# Questions for a Minibinder Against a Nucleotidyltransferase Family Protein

The target is a nucleotidyltransferase family protein from Pseudomonadota, possibly one domain of it.

Target sequence: MPTHAQLRDIIAADPLRMRCLAHVRALALPDCWVAAGFVRSAVWDHLHRHGRSALPADIDVIWFDRARCDAAVDAEIEARLRRADASLEWSVKNQARMHLHNGDRPYRTAADAMCHWPETATAIGVRLSAEGEIEVAAPLGLDDLFALIVRPTAAFRGRKRQVYLDRLAAKRWSETWPDLRIVQG

Starting minibinder sequence: MRKLTRSERRSRRDPRMEKKGAEAAAAIQALEDAGDGSEDSEREIDRLQRLLNKYILVLFSSL

Here is the predicted structure of the unmutated complex.
């Protein structure tokens, strides 16, 4: 069974994550995904047989629209999500504006932006289609995620390598997921 | 387990923090575009990159 199907099955069996995806689908934003720790922790909890997977502290919603790059638009969308579910910490970031803050050239899509995130296992998004199917964006593949490998993306092997290392120290993922294999970069 | 402080969480949502990151990135690009390769230029790029990295760390802290 390919890892994409395995990811879809993991998410589909998680009622809390499915509810988050439904809230985000209702926004009808272009090129919109729930990504990063939302996906990563579900898979790592599954592979560690942790039972029910807790949501991460932040629910990372990304989207891509060059016509609406004002940060205030993201803040308004966050407010809409808080009205739908105030118990969650929603983070909404239009990736069409994020290259400026990351020191990158402009991105072409949300998936292109994900290629420039710190880890291959983080560069993954899911969404719920209008037909109720789970769609996966994994521009760098799912192999590292399902192999429990924490590996920097190419963008974090040069001038940003220290960010990757500092992030590992701050996240302390091995305390929750002891089977992870951490590549120091 | 180290978590973001209250101040760090406020900073990652602060428009001025995002602006400072973008300014550092622009300054690095300008020095690279000038292309003089001097030790002074490379030292300034390194300094600006360290500053930019602090903002990038905060930016990705939610991920």
């Amino acid at each position: 069974m390919p890892t994409h199907a395995q990811l879809r099955d993991i998410i589909a069996a998680d009622p809390l994550r499915m509810r988050c995806l439904a809230h985000v689908r209702a926004l009808a934003l272009p090129d919109c995904w729930v990504a990063a720790g939302f996906v990563r922790s579900a898979v790592w909890d599954h592979l560690h047989r942790h039972g029910r997977s807790a949501l991460p502290a932040d629910i990372d919603v990304i989207w891509f629209d060059r016509a609406r790059c004002d940060a205030a638009v993201d803040a308004e969308i966050e407010a809409r999500l808080r009205r739908a579910d105030a118990s969650l910490e929603w983070s909404v970031k239009n990736q069409a504006r994020m290259h400026l803050h990351n020191g990158d050239r402009p991105y072409r899509t949300a998936a292109d932006a994900m290629c420039h995130w710190p880890e291959t296992a983080t560069a993954i998004g899911v969404r719920l289609s209008a037909e109720g199917e789970i769609e996966v964006a994994a521009p760098l593949g799912l192999d590292d995620l399902f192999a429990l490998i924490v590996r920097p993306t190419a963008a974090f092997r040069g001038r940003k390598r220290q960010v990757y290392l500092d992030r590992l120290a701050a996240k302390r993922w091995s305390e929750t997921w002891p089977d992870l294999r951490i590549v120091q970069g | 387990m180290r978590k973001l402080t209250r101040s760090e969480r406020r900073s990652r949502r602060d428009p001025r923090m995002e602006k400072k990151g973008a300014e550092a990135a622009a300054a690095i690009q300008a020095l690279e575009d000038a292309g003089d390769g001097s030790e002074d230029s490379e030292r300034e790029i390194d300094r600006l990159q360290r500053l930019l990295n602090k903002y990038i760390l905060v930016l990705f802290s939610s991920l």

Structures and binding effects alike come from a prediction model here; none is measured in a laboratory.

The site mixes charge and grease. The target offers basic residues (Arg40, Arg159, Arg167, Lys171), acidic ones (Asp58, Asp60, Asp166) and nonpolar or aromatic surface (Met98, Trp117, Pro118, Phe156, Val163). The binder answers with two helices and a short C-terminal tail. In helix 1, Glu18 lies against the target's His101 and Glu32 pairs with Arg159. Helix 2 supplies Asn53, Ile56, Leu57, Leu59 and Phe60, and the tail ends in Leu63. Each trial mutates the best design so far, the parent.

## 1. A hydroxyl in the tail

What happens if the binder's tail loses a hydroxyl, Ser62→Ala? By the score the mutant is level with the parent, which stays. Ser62 touches the target's Asp58 and hydrogen-bonds to Asp60. Ala62 keeps the first contact and loses the second, so that hydrogen bond probably adds little here.

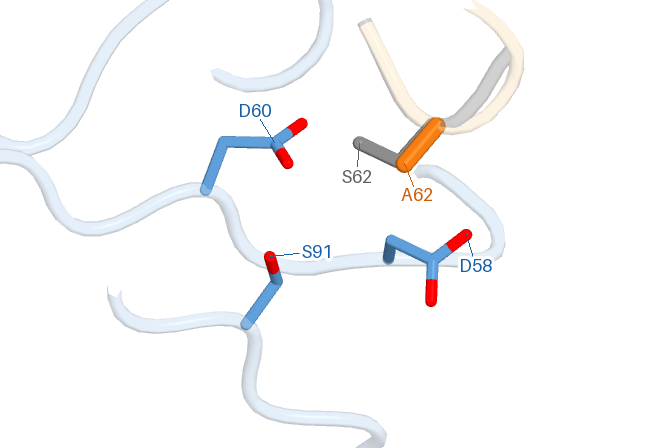
Close-up of Ser62→Ala, with the old side chain gray, the new one orange and the target's Asp58, Asp60 and Ser91 blue. Dashes in these pictures mark polar contacts in a single prediction; the text follows the consensus of the predictions, so the two can differ.

## 2. An aromatic ring in helix 2

Can a ring replace a branched aliphatic chain, Leu57→Tyr? The prediction barely separates the two, and the parent stays. Leu57 rests against the target's Val163, Asp166 and Arg167. Tyr57 gives up Val163 but holds the other two, which may be why so little changes.

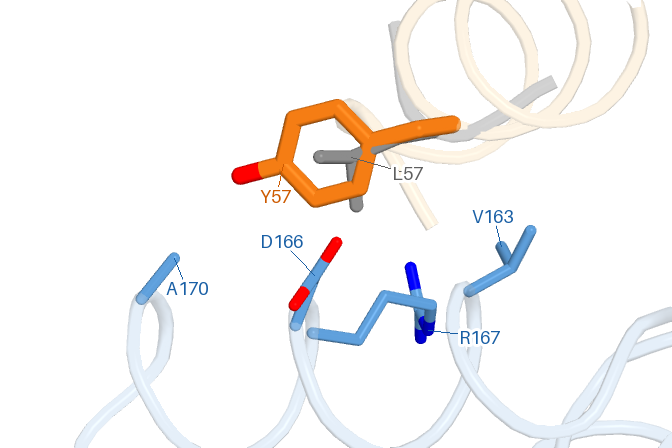
Close-up of Leu57→Tyr, with the target's Val163, Asp166, Arg167 and Ala170.

## 3. One methyl group on helix 1

Does a single methyl matter at a position with no steady target contact, Gly21→Ala? The mutant comes out ahead in the prediction and becomes the parent. Ala21 now sits against the target's His101. Elsewhere, Leu59 loses its contacts with Met98 and His101, and Ile56 loses Phe156. The added methyl plausibly fills a little space beside His101, though the contact list as a whole is mixed.

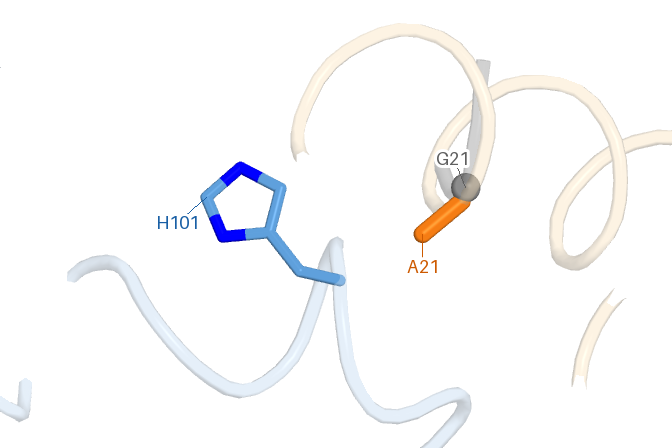
Close-up of Gly21→Ala, with the target's His101.

## 4. Four changes across the interface

What if Arg10→Tyr, Glu18→Asp, Ile56→Val and Leu63→His arrive together? The combination is inferior by the score, so the parent stays. Tyr10 loses the salt bridge Arg10 makes with the target's Asp58. Asp18 still meets His101, now with a hydrogen bond, but drops the salt bridge to Arg97. Val56 trades Lys160 for Phe156. His63 loses Asp60 and a backbone hydrogen bond to Arg167. Two lost salt bridges are a likely cost, but the trial cannot say which mutation matters most.

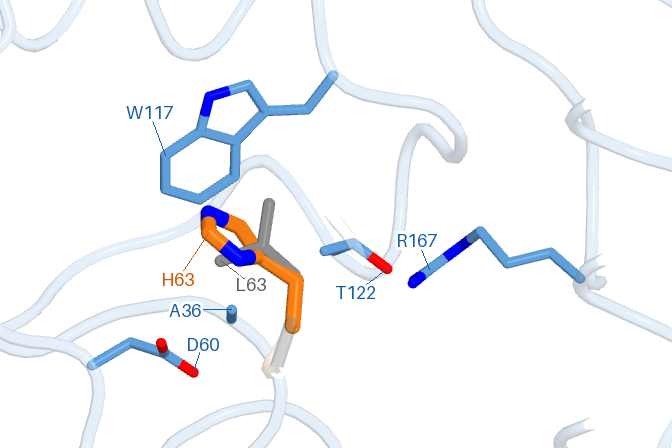
Close-up of Leu63→His, with the target's Ala36, Asp60, Trp117, Thr122 and Arg167.

## 5. Size against a hydrogen bond

Asn53 hydrogen-bonds through its side chain to the backbone of the target's Arg159, and touches Val163. Would a larger aromatic do better, Asn53→Tyr? It is predicted to destabilize the complex, and the parent stays. Tyr53 touches Arg159, Lys160 and Val163, yet the hydrogen bond is gone. Glu32 also loses its salt bridge with Arg159, while Arg6 gains one with Asp58. More surface contact apparently does not repay the lost polar contacts.

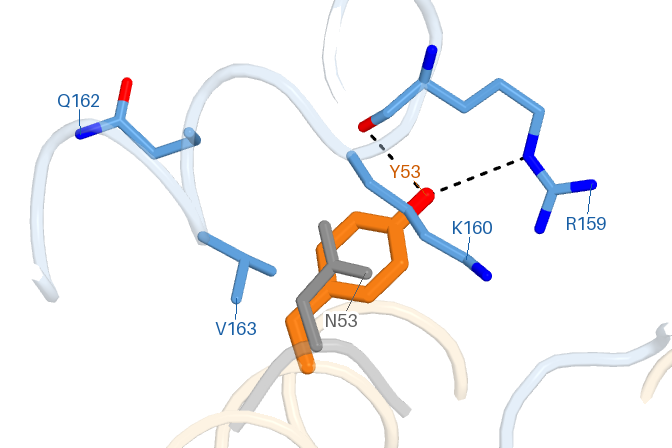
Close-up of Asn53→Tyr, with the target's Arg159, Lys160, Gln162 and Val163.

## 6. A proline in helix 1

Pro15 has no steady contact with the target. What does Pro15→Val do? The mutant is superior by the score and becomes the parent. Val15 itself only grazes the target's Ala71. The larger gains lie nearby: Arg6 forms a salt bridge with Asp58, and Glu8 forms one with Arg82. How the mutation would bring these about, the contacts do not show.

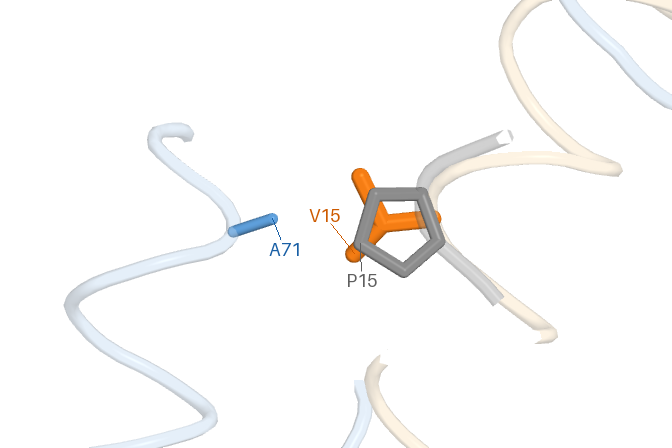
Close-up of Pro15→Val, with the target's Ala71.

## 7. Trimming a threonine

Does the binder need the methyl group removed by Thr5→Ser? Parent and mutant are predicted to be about equally stable in complex, and the parent stays. Either residue makes only slight contact with the target's Arg82, so there is little here to lose.

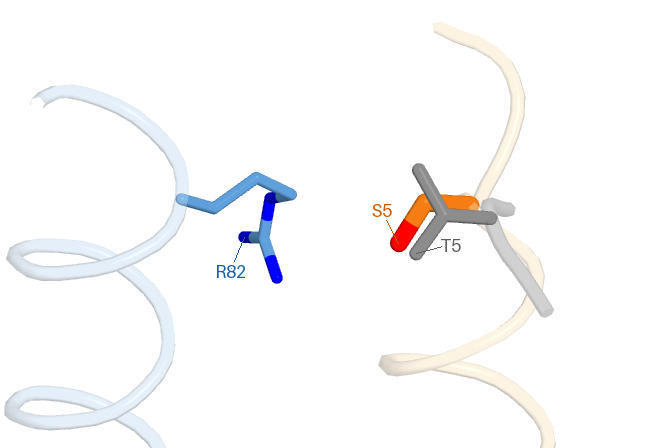
Close-up of Thr5→Ser, with the target's Arg82.

## 8. Redrawing the charges

What follows from Ser7→Lys, Arg10→Asn, Glu18→Asn and Leu59→Gln together? The mutant falls far behind in the prediction, and the parent stays. Lys7 gains a salt bridge with the target's Glu78 but sits near the like-charged Arg82, and the contacts with Glu89 vanish. Asn10 gives up salt bridges to Asp58 and Glu78. Asn18 gives up Arg97, though it still touches His101, as does Gln59. Lost charge pairing fits the large drop, but the four effects cannot be separated.

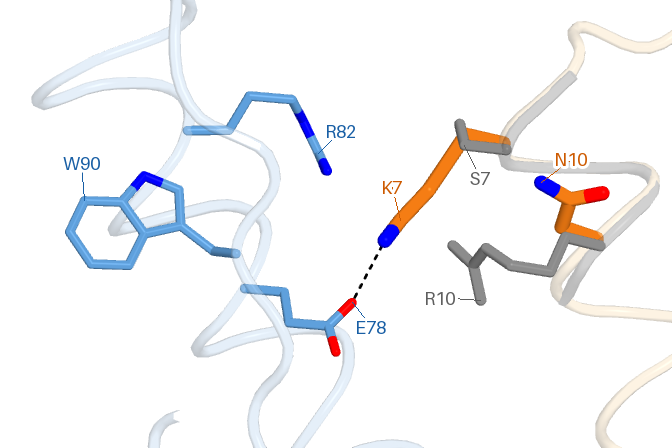
Close-up of Ser7→Lys and Arg10→Asn, with the old binder laid onto the new pose and the target's Glu78, Arg82 and Trp90.

## 9. A long charged chain away from the target

Can Ala27→Arg reach anything useful? The score hardly moves, and the parent stays. Neither residue has a steady target contact. Ile56 picks up Phe156, with no clear benefit. A side chain that meets nothing on the target would be expected to change little.

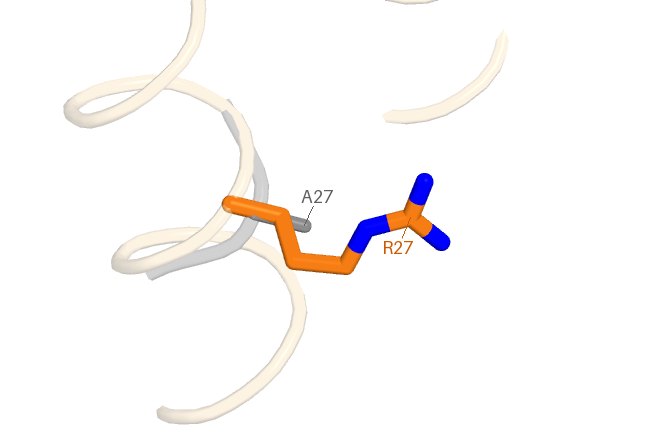
Close-up of Ala27→Arg, where no target residue is close enough to be drawn.

## 10. The same swap in a new parent

The parent now carries Ala21 and Val15. Does that change the answer for Asn53→Tyr? No: the mutant again comes out behind, and the parent stays. Tyr53 touches the target's Arg159, Lys160 and Val163 but lacks the hydrogen bond to Arg159's backbone. Gln49 loses Arg159, and Ile56 loses Lys160 and Val163. As before, bulk seems a poor substitute for asparagine's polar group.

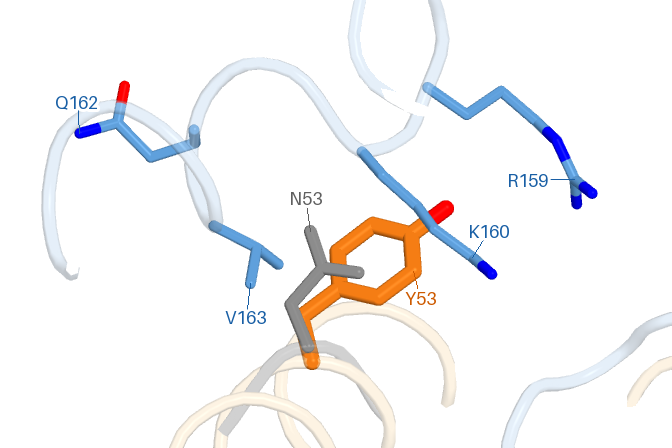
Close-up of Asn53→Tyr in the newer parent, with the target's Arg159, Lys160, Gln162 and Val163.

## 11. Charge in place of grease

Leu59 rests on the target's His101. Would a longer, charged chain improve on it, Leu59→Arg? It is predicted to destabilize the complex, so the parent stays. Arg59 touches both Met98 and His101, and Arg6 swaps its salt bridge from Asp58 to Glu89. Yet Ser7's backbone hydrogen bond to Glu89 and Glu8's contact with Arg82 disappear. A positive charge probably suits this spot less than a nonpolar chain does.

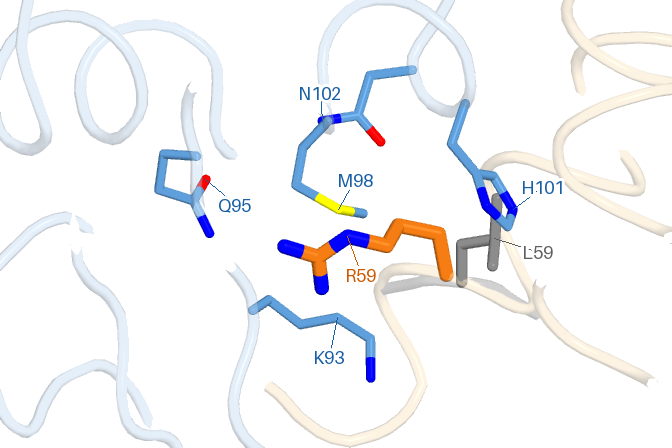
Close-up of Leu59→Arg, with the target's Lys93, Gln95, Met98, His101 and Asn102.

## 12. Acids lengthened, removed and reversed

What do Asp14→Glu, Glu18→Ala, Glu32→Lys and Leu57→Met do together? The result is far inferior by the score, and the parent stays. Glu14 keeps its salt bridge with the target's Lys93. Ala18 loses both Arg97 and His101, Lys32 loses Arg159, and Met57 loses Arg167. Two acids that paired with arginines are gone, a plausible cause, though their shares remain unknown.

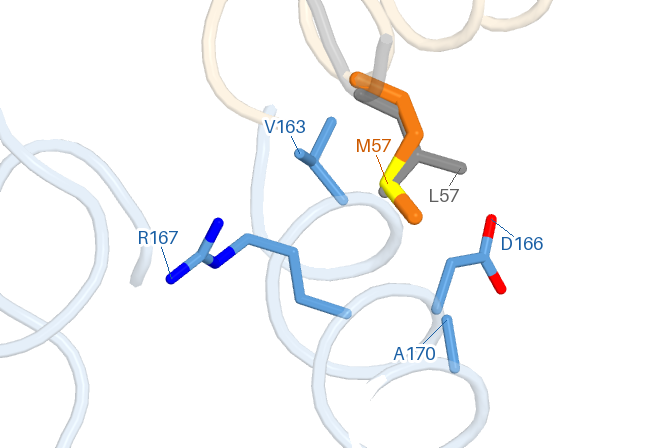
Close-up of Leu57→Met, with the target's Val163, Asp166, Arg167 and Ala170.

## 13. One charge reversed

What does Glu18→Lys do on its own? The mutant is predicted to destabilize the complex strongly, and the parent stays. Glu18 makes a salt bridge with the target's Arg97; Lys18 places a like charge near it, while still touching His101. Glu8 also loses its salt bridge with Arg82. With only one mutation made, the charge reversal is the likely cause.

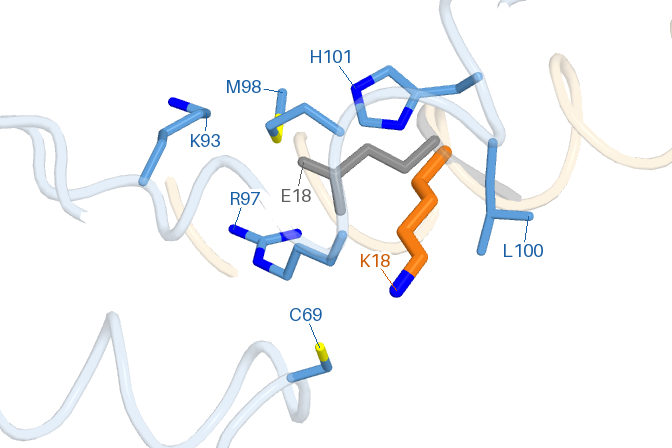
Close-up of Glu18→Lys, with the target's Cys69, Lys93, Arg97, Met98, Leu100 and His101.

## 14. The reversal with company

Can Ser7→Gly, Ala22→Leu and Ala25→Val make up for Glu18→Lys? The four together land far behind in the prediction, and the parent stays. Lys18 again lacks the salt bridge to the target's Arg97. Gly7 barely meets Glu89, while Leu22 and Val25 keep the contacts their alanines had. Glu18→Lys alone is already very costly, so it may account for much of this; the other three stay unresolved.

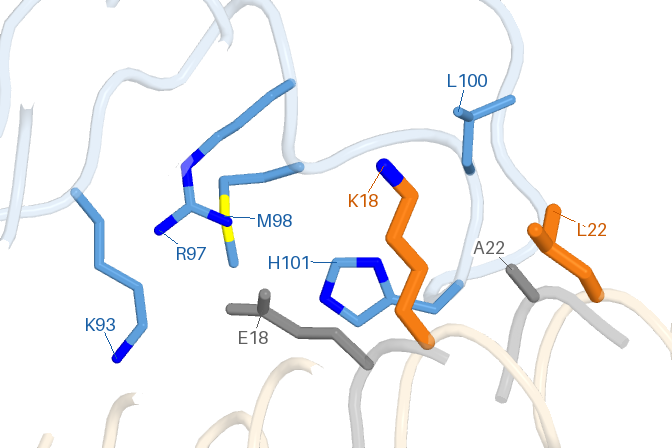
Close-up of Glu18→Lys and Ala22→Leu, with the target's Lys93, Arg97, Met98, Leu100 and His101.

## 15. Rearranging a greasy side chain

Does the shape of the side chain matter in Ile28→Leu? Nothing much separates mutant from parent by the score, and the parent stays. Both residues just reach the target's Arg159. They are alike in size and polarity, which fits the even result.

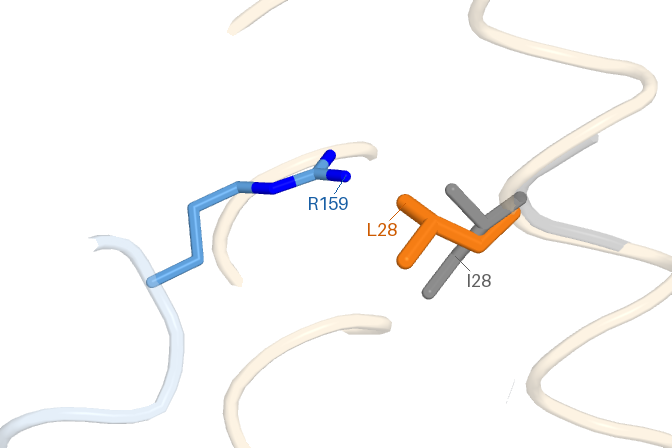
Close-up of Ile28→Leu, with the target's Arg159.

## 16. Less ring, more polarity

What if Lys19→Pro, Glu39→Ala, Phe60→Thr and Leu63→Met come together? The combination is predicted to stabilize the complex and becomes the parent. Positions 19 and 39 have no steady target contact before or after. Thr60 gives up Phe60's contacts with the target's Asn102, Trp117 and Phe156, but keeps Pro118 and adds a side-chain hydrogen bond to Arg167. Met63 drops Asp60 and gains Thr122. The new polar contact may help, but no single mutation can claim the gain.

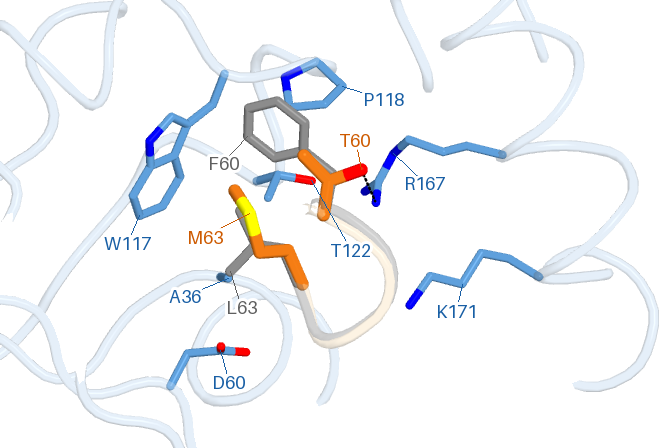
Close-up of Leu63→Met and Phe60→Thr, with the target's Ala36, Asp60, Trp117, Pro118, Thr122, Arg167 and Lys171.

## 17. Four changes along both helices and the tail

What do Glu8→Asp, Ala21→Asn, Glu32→Arg and Ser61→Thr do to this parent? They leave it far behind in the prediction, so the parent stays. Asp8 keeps the salt bridge with the target's Arg82 but loses other contact with it. Asn21 adds a hydrogen bond to His101's backbone, and Thr61 keeps its backbone bond to Lys171. Arg32, however, brings a like charge to Arg159. That repulsion is a reasonable suspect, not an isolated cause.

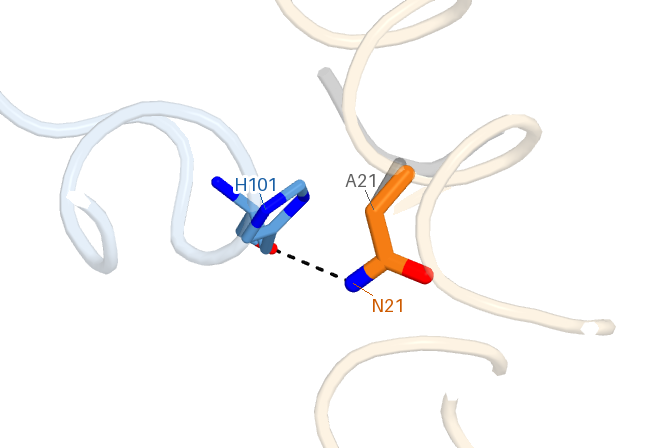
Close-up of Ala21→Asn, with the target's His101.

## The design that stands

The overall best is the parent from trial 16. It carries Pro15→Val, Lys19→Pro, Gly21→Ala, Glu39→Ala, Phe60→Thr and Leu63→Met, and is far superior to the starting design by the score.

Final minibinder sequence: MRKLTRSERRSRRDVRMEPKAAEAAAAIQALEDAGDGSADSEREIDRLQRLLNKYILVLTSSM

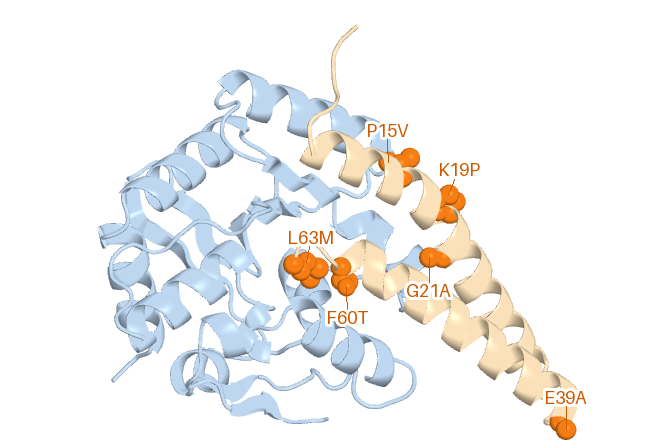
The whole final complex, with the target pale blue, the binder pale orange and the side chains that differ from the start as orange spheres.

## What this target wants from a binder

The predictions favor matching charge with opposite charge. The target's Arg97 wants an acid, and Glu18 is the best supported choice: lysine alone does great harm, and every other replacement sits in a losing combination. Glu32 facing Arg159, and Arg10 facing Asp58, look worth keeping too, but they change only in combinations.

At position 53, the predictions favor a side chain that hydrogen-bonds to Arg159's backbone. Asparagine does so, and tyrosine loses twice. Position 59, against His101, favors a nonpolar chain: arginine alone is worse, and glutamine appears only in a losing group. Position 21 favors alanine over glycine, while asparagine there is untested alone. Valine beats proline at position 15, for reasons the contacts leave open.

Thr60 and Met63 are promising near Arg167 and Trp117, but they arrive together with two other mutations. Positions 5, 27, 28, 57 and 62 tolerate the single swaps tried, so they offer room for change more than obvious gains. Above all, avoid placing positive charge beside the target's arginines, and avoid trading a specific polar contact for bulk alone.